Minibinder variants against a Ferrovibrio response regulator

The target was a response regulator from Ferrovibrio, possibly a single domain of the full protein. Its site was a largely hydrophobic surface formed by two helices and a neighbouring loop.

Target sequence: MARILVAETDVPVREFIRRVLLQRGHEVVVVNDGAEAVVKLARLPFDLLLADVAMPNMDGVELSLKVARDFPDLPMLMMSSDTIQRRRSHDIENLIVILQRPFTMVALNDAVERALGVNAVAAGQPAD

Starting binder, 86 residues: NLLRYALEIIFYNTYTALYEVKMKYEEGSPDWLEADRVLDELFNAMVAVDEAVDNGKEGTEEGDDIVEEFLSIVKEAVDLIIDFLN

Backbone model:
Amino acid sequence: MARILVAETDVPVREFIRRVLLQRGHEVVVVNDGAEAVVKLARLPFDLLLADVAMPNMDGVELSLKVARDFPDLPMLMMSSDTIQRRRSHDIENLIVILQRPFTMVALNDAVERALGVNAVAAGQPAD
Amino acid sequence: NLLRYALEIIFYNTYTALYEVKMKYEEGSPDWLEADRVLDELFNAMVAVDEAVDNGKEGTEEGDDIVEEFLSIVKEAVDLIIDFLN
């Protein structure tokens, strides 16, 4: 079980993600944009940030750069619908994976487990 | 597994499209409730397909029935989407 922050503007996709992660037994907090994500990160501990690259107000790249500075141990997954968005994201140091839409439940869950396992491996505990 | 992947992509596209249709209806209206019900059935049916594959049921009568159930719910979802567009 992990607490996951999901920043996604597209409501059907956000609810798809939320439902998949809840089914896996995670605790999920959703926000509409990067500014709301920053507020949540300041108030609650999270194990993972999952963010869309293309968001209004503060896009996923801006959010990820801020998170890398302020929360260096927080792993990040990014979601993208095109190659240009993926290219802009490649310079982010704590970015684990870019998940390209459409994605399967299996791909989403595997990406999340890999990102959480990076923390477990860094702590010297084997993943089960 | 190419079949599981194809079913999952069908699921992603069908689920998100029907969810968008649900959002166009008034919350709590009969059409909203029908779309909401089918979304739940679709999600649960896809979970059942994934579990069947994970439990080695591919190619069995049980596994085939689970996939057919999922595809029938996909058809129901697509019919609702088409009805909204017309």
């Amino acid at each position: 079980m992990a607490r996951i922050l999901v920043a996604e503007t597209d409501v059907p996709v956000r609810e798809f993600i939320r439902r998949v992660l809840l089914q896996r037994g995670h605790e999920v907090v959703v926000v509409n944009d990067g500014a709301e994500a920053v507020v949540k990160l300041a108030r609650l501990p999270f194990d993972l940030l999952l963010a869309d690259v293309a968001m209004p107000n503060m896009d996923g790249v801006e959010l990820s750069l801020k998170v890398a500075r302020d929360f260096p141990d927080l792993p990040m997954l990014m979601m993208s619908s095109d190659t240009i968005q993926r290219r802009r994201s490649h310079d982010i140091e704590n970015l684990i994976v870019i998940l390209q839409r459409p994605f399967t439940m299996v791909a989403l869950n595997d990406a999340v487990e890999r990102a959480l396992g990076v923390n477990a491996v860094a702590a010297g505990q084997p993943a089960d | 597994n190419l079949l599981r992947y194809a079913l999952e992509i069908i699921f992603y596209n069908t689920y998100t499209a029907l969810y968008e249709v649900k959002m166009k209806y008034e919350e709590g209206s009969p059409d909203w409730l029908e779309a909401d019900r089918v979304l739940d059935e679709l999600f649960n049916a896809m979970v059942a397909v994934d579990e069947a594959v994970d439990n080695g049921k591919e190619g069995t009568e049980e596994g085939d029935d689970i996939v057919e159930e999922f595809l029938s719910i996909v058809k129901e979802a697509v019919d609702l989407i088409i009805d909204f567009l017309n």

All structures and all effects on binding were computed, and none was measured. Each step was compared with the parent, meaning the best design up to that point, and its mutations were carried forward only if it ranked higher.

Step 1 introduced D40W, and the prediction was much looser binding. Asp40, on the binder's second helix, had formed a salt bridge with target Arg19. Tryptophan put a bulky, neutral ring in place of the negative charge, and the binder could no longer be placed reliably on the target. The lost charge pair was a likely cause, though the added bulk may also have mattered.

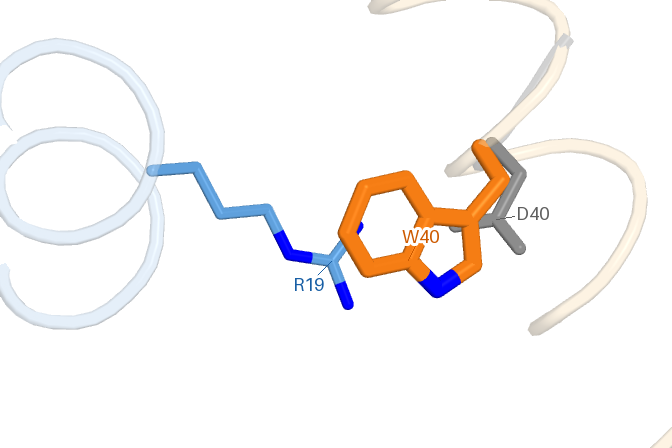
D40W beside target Arg19, with the old side chain in gray, the new one in orange and target residues in blue. Here and below, any dashes link polar atoms that lie close in one sampled model; the description keeps to bonds found in a majority of the models.

Step 2, F43V, read as a large loss in predicted affinity. Phe43, also on the second helix, had rested against target Arg19, Val20 and Gln23. The variant had no dependable binding mode. Valine is hydrophobic too, but was probably too short to cover the same surface.

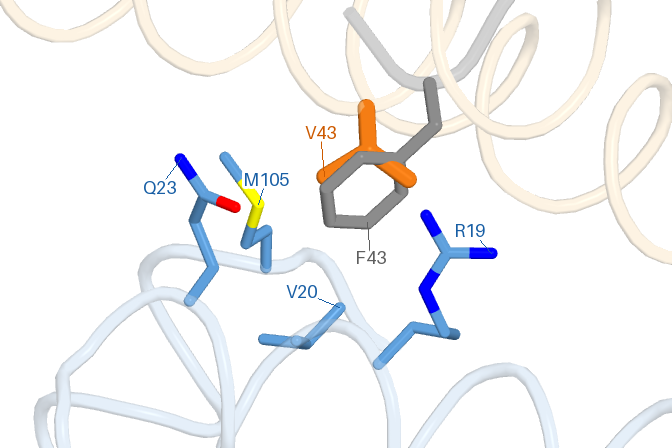
F43V with target Arg19, Val20, Gln23 and Met105.

With F11M, F43S and V47S in place in step 3, predicted binding fell. In the parent, Phe11 on the first helix lay against target Phe16 and Met105, while Val47 on the second only grazed target Gln23 and Met105. The variant's position on the target was uncertain. Two small polar serines plausibly weakened the hydrophobic face, but the contacts did not explain why the drop was milder than for F43V alone.

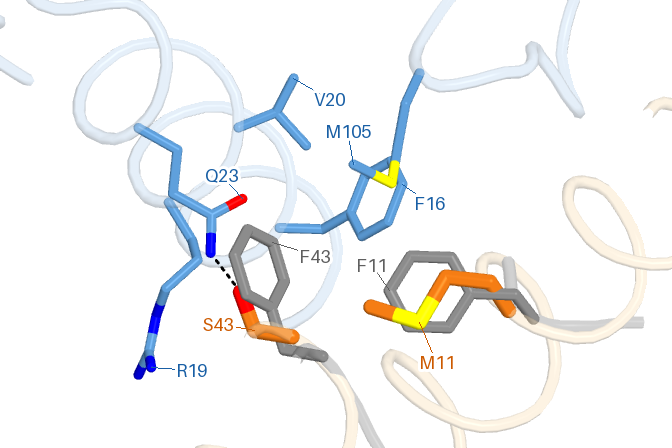
F43S and F11M with target Phe16, Arg19, Val20, Gln23 and Met105.

Modelled binding, given E8W in step 4, dropped sharply. Glu8, on the binder's first helix, had lain against target Thr104 and Met105 and formed a hydrogen bond with the Met105 backbone. A carboxylate suits the exposed backbone NH groups at the start of a helix. Tryptophan cannot accept such a bond, which may be why no convincing complex emerged.

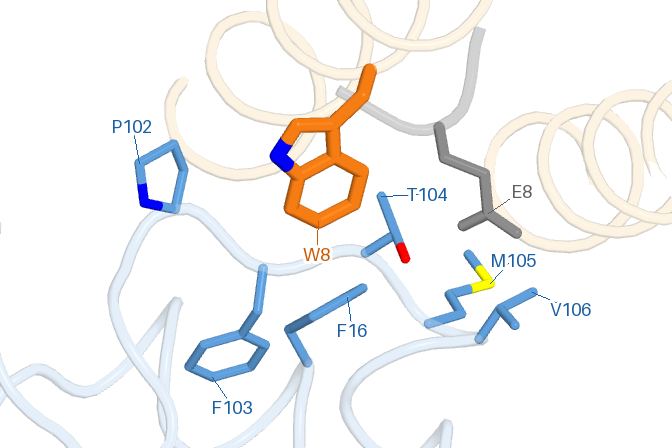
E8W with target Phe16 and the stretch from Pro102 to Val106.

When step 5 introduced E20L and F43Y, far looser binding was predicted. Binder Glu20, on the first helix, had only brushed target Pro12, whereas Phe43 sat well within the interface. Tyrosine kept the ring but added a hydroxyl that may have been hard to bury. Without a trustworthy model of the complex or a test of either mutation alone, the cause stayed open.

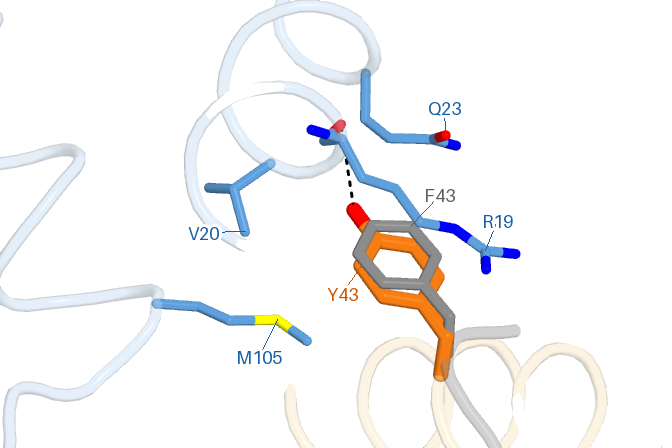
F43Y with target Arg19, Val20, Gln23 and Met105.

The computed verdict on step 6, E20A with M46V, was a gain in affinity, and this variant replaced the starting design as the parent. Binder Ala20 stayed at the fringe of target Pro12, and Val46 on the second helix met target Met105 as methionine had. Elsewhere, binder Arg4 reached target Val106, Glu8 added a hydrogen bond to the Val106 backbone, and Ile9 picked up target Thr104. The first helix may have settled a little differently, but neither mutation could be credited alone.

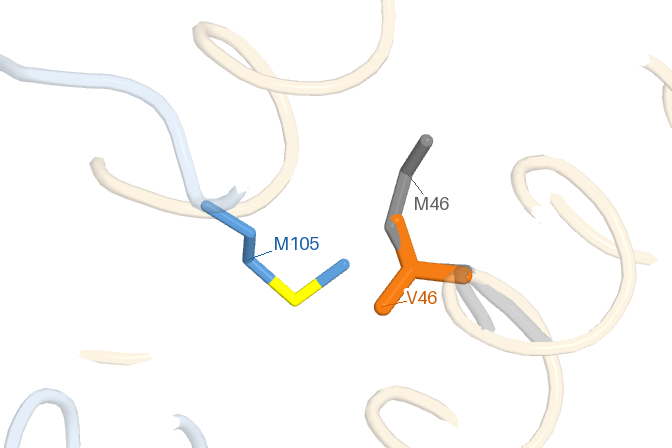
M46V beside target Met105.

With Y5T, I9D and F43N in place in step 7, predicted binding fell steeply. On the binder's first helix, Tyr5 had covered target Thr104, and Ile9 had touched target Pro102 and Thr104. These two and Phe43 all gave way to polar or charged side chains, and the variant found no well-defined position. Losing nonpolar contact on both helices was the likely reason.

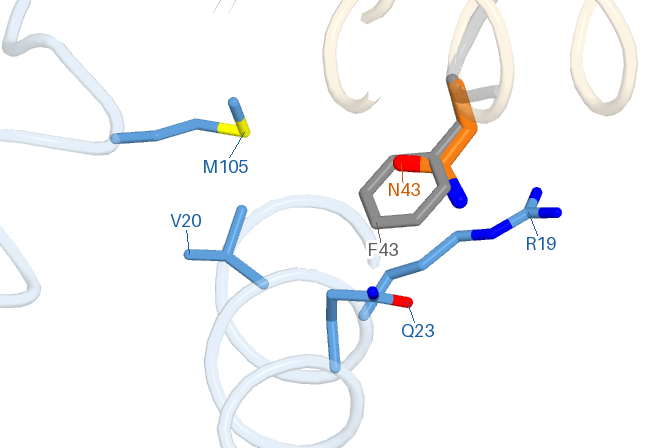
F43N, with the variant superposed on the parent's pose, near target Arg19, Val20, Gln23 and Met105.

Expected binding, given N13I, T16M and D50L in step 8, stayed about level, so the parent was kept. On the binder's first helix, Met16 retained threonine's contacts with target Pro12 and Val13 and also reached target Phe16, while Ile13 lost asparagine's faint contact with target Pro102. On the second helix, Leu50 lay against target Met105, which aspartate had only skimmed, and Phe43 reached it too. However, binder Arg4 left target Val106, and Glu8 lost its packing against Met105 and its hydrogen bond to Val106. The gains and losses appeared to cancel.

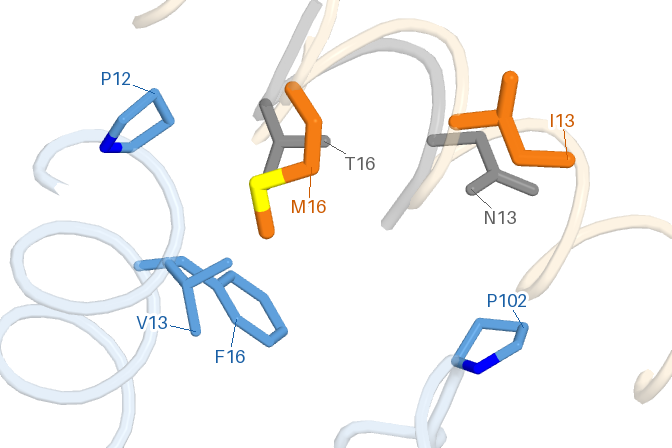
T16M and N13I with target Pro12, Val13, Phe16 and Pro102.

Introducing E8K and L39K in step 9 gave much looser predicted binding. The parent's Glu8 had accepted hydrogen bonds from the backbone of target Met105 and Val106, which lysine cannot do. Binder Leu39, on the second helix, had been just within reach of target Arg19, so a lysine there may have been repelled. Either change could have accounted for the lack of a reliable complex.

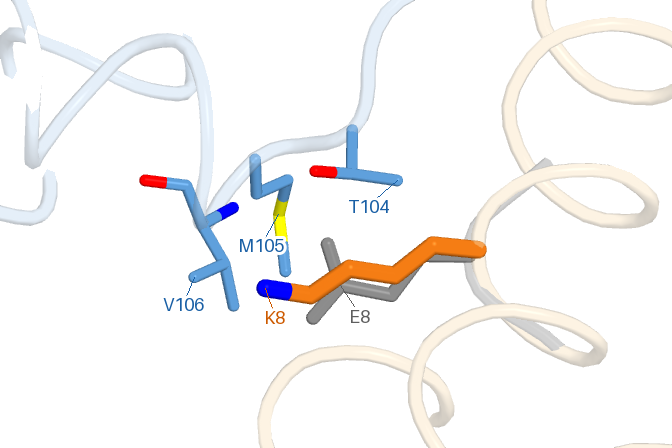
E8K, with the variant superposed on the parent's pose, near target Thr104, Met105 and Val106.

Step 10, combining E8D, E26P and V46M, read as a loss in computed affinity. Binder Asp8 still touched target Thr104 but lost the packing against Met105 and both backbone hydrogen bonds, and binder Arg4 parted from target Val106. Binder Met46 only grazed Met105, while loop position 26 had no lasting target contact before or after. Aspartate has glutamate's charge but is one carbon shorter, so reach seemed to matter, although the other mutations may have contributed.

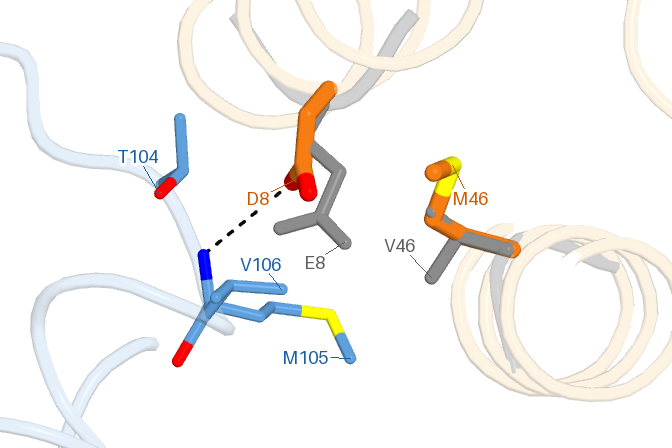
E8D and V46M with target Thr104, Met105 and Val106.

With N13Y in place in step 11, predicted binding rose, and the variant became the parent, now carrying N13Y, E20A and M46V. Binder Asn13 had scarcely reached target Pro102, whereas Tyr13 lay against it. Aromatic rings stack well on proline, so this contact was the probable source of the gain. That fitted step 8, where the shorter isoleucine had made no lasting contact from the same position.

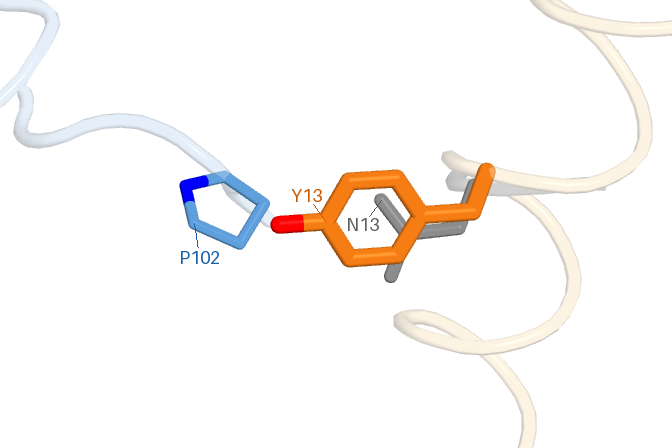
N13Y beside target Pro102.

Modelled binding, given E8Y and F11L in step 12, dropped far below the parent's. Binder Tyr8 spread over target Thr104, Met105 and Val106 but made neither of glutamate's hydrogen bonds. Binder Leu11 kept target Phe16 and lost Met105, and Arg4 lost target Val106. The two mutations were not separated here, but the result suggested that packing at position 8 could not replace the bonds to the target backbone.

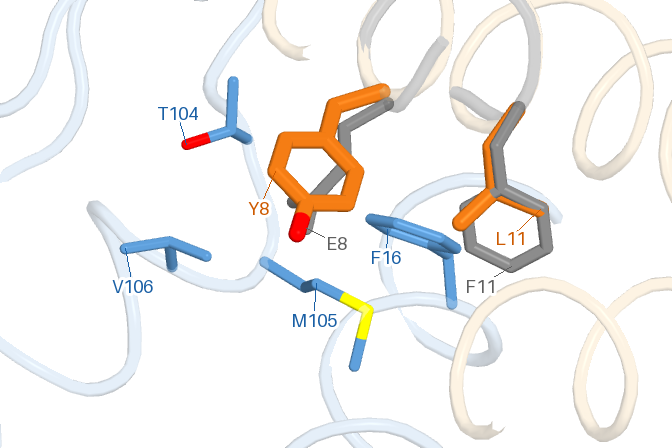
E8Y and F11L with target Phe16, Thr104, Met105 and Val106.

When step 13 introduced E8P, Y15E and D40L, the prediction was far looser binding. Tyr15, on the binder's first helix, had touched target Phe16 and Arg19 and formed a hydrogen bond with the arginine, which also paired with binder Asp40. Both of these partners of Arg19 were replaced at once. Proline also removed the carboxylate at position 8 and may have distorted the helix. The modelled complex was too uncertain to show which change mattered most.

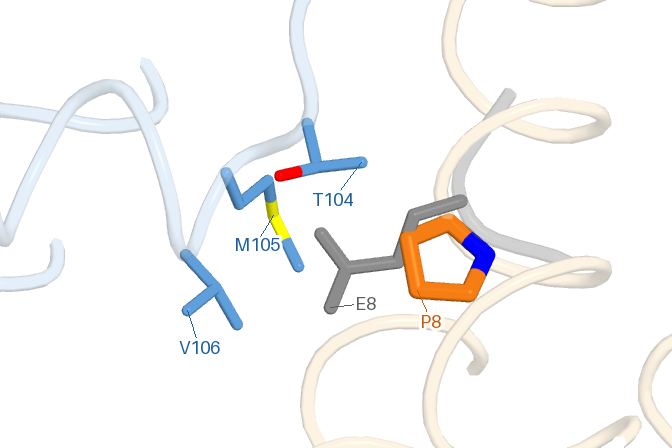
E8P, with the variant superposed on the parent's pose, near target Thr104, Met105 and Val106.

The computed verdict on step 14, Y19N, was a loss in affinity. Tyr19, late in the binder's first helix, had spanned target Pro12 and Glu15. Asparagine kept only Pro12, presumably because it was too small to bridge the two.

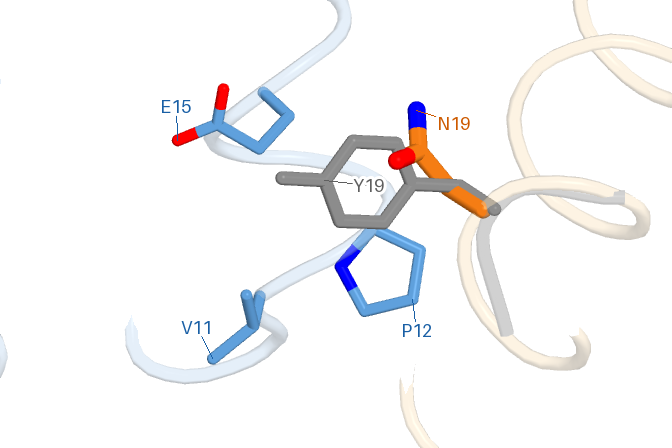
Y19N with target Val11, Pro12 and Glu15.

With F11L, V46M and A52H in place in step 15, predicted binding rose, and all three passed into the new parent. Binder Leu11 held both target Phe16 and Met105, the restored Met46 lay against Met105, and Phe43 extended to that residue as well. Position 52, on the second helix, made no lasting target contact either way. The extra contacts that binder Arg4, Glu8 and Ile9 had gained in step 6 disappeared. A better fit around Met105 may have outweighed them, but the contacts did not single out a mutation. Leucine was evidently tolerated at position 11, which pointed to E8Y as the main liability in step 12.

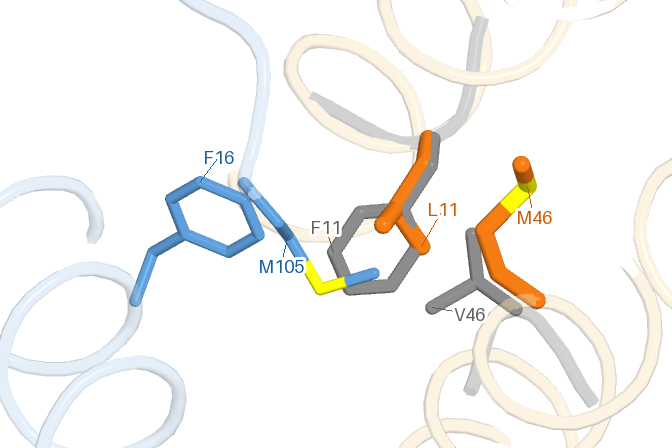
F11L and V46M with target Phe16 and Met105.

Expected binding, given Y12F in step 16, stayed about level, and the mutation was not kept. Phe12, on the binder's first helix, preserved tyrosine's contacts with target Phe16, Pro102 and Phe103 and added Arg101. The ring seemed to do the work here, with little help from the hydroxyl.

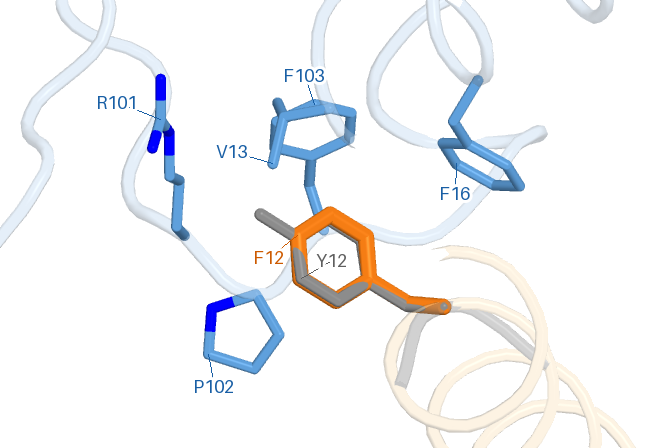
Y12F with target Val13, Phe16, Arg101, Pro102 and Phe103.

The best design overall was the variant from step 15. It differed from the start by F11L, N13Y, E20A and A52H, since position 46 had returned to methionine. It was predicted to bind far better than the starting design, and its interface was modelled with confidence.

Final sequence: NLLRYALEIILYYTYTALYAVKMKYEEGSPDWLEADRVLDELFNAMVAVDEHVDNGKEGTEEGDDIVEEFLSIVKEAVDLIIDFLN

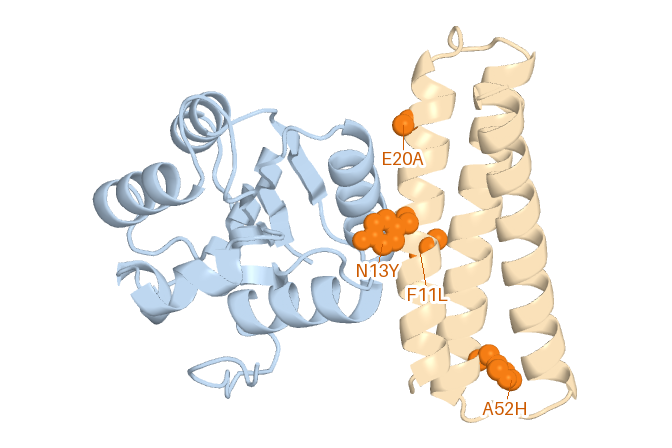
The whole final complex, with the target in pale blue, the binder in pale orange and the side chains that differ from the start as orange spheres.

Taken together, the predictions favored a hydrophobic face on two binder helices, with polar anchors at two places on the target. One anchor was binder Glu8, whose long acidic side chain reached the backbone of target Met105. Every variant that replaced it ranked lower, even the one with aspartate, though only tryptophan was tried alone. The other was binder Asp40, which paired with target Arg19 alongside a hydrogen bond from binder Tyr15.

Around these anchors, the predictions favored aromatic side chains on the binder: Phe43 against target Arg19, Val20 and Gln23, Tyr13 on target Pro102, Tyr19 across target Pro12 and Glu15, and either tyrosine or phenylalanine at position 12. Near target Met105 the choice was wider, with leucine or phenylalanine at binder position 11 and methionine or valine at 46 all appearing in improved designs. Binder Tyr5, Ile9, Thr16, Met23 and Val47 completed the interface but were never varied alone. The changes to avoid, on these predictions, were removing either acidic anchor, shrinking the rings at positions 19 and 43, and probably adding polar groups to the hydrophobic face, especially at position 43.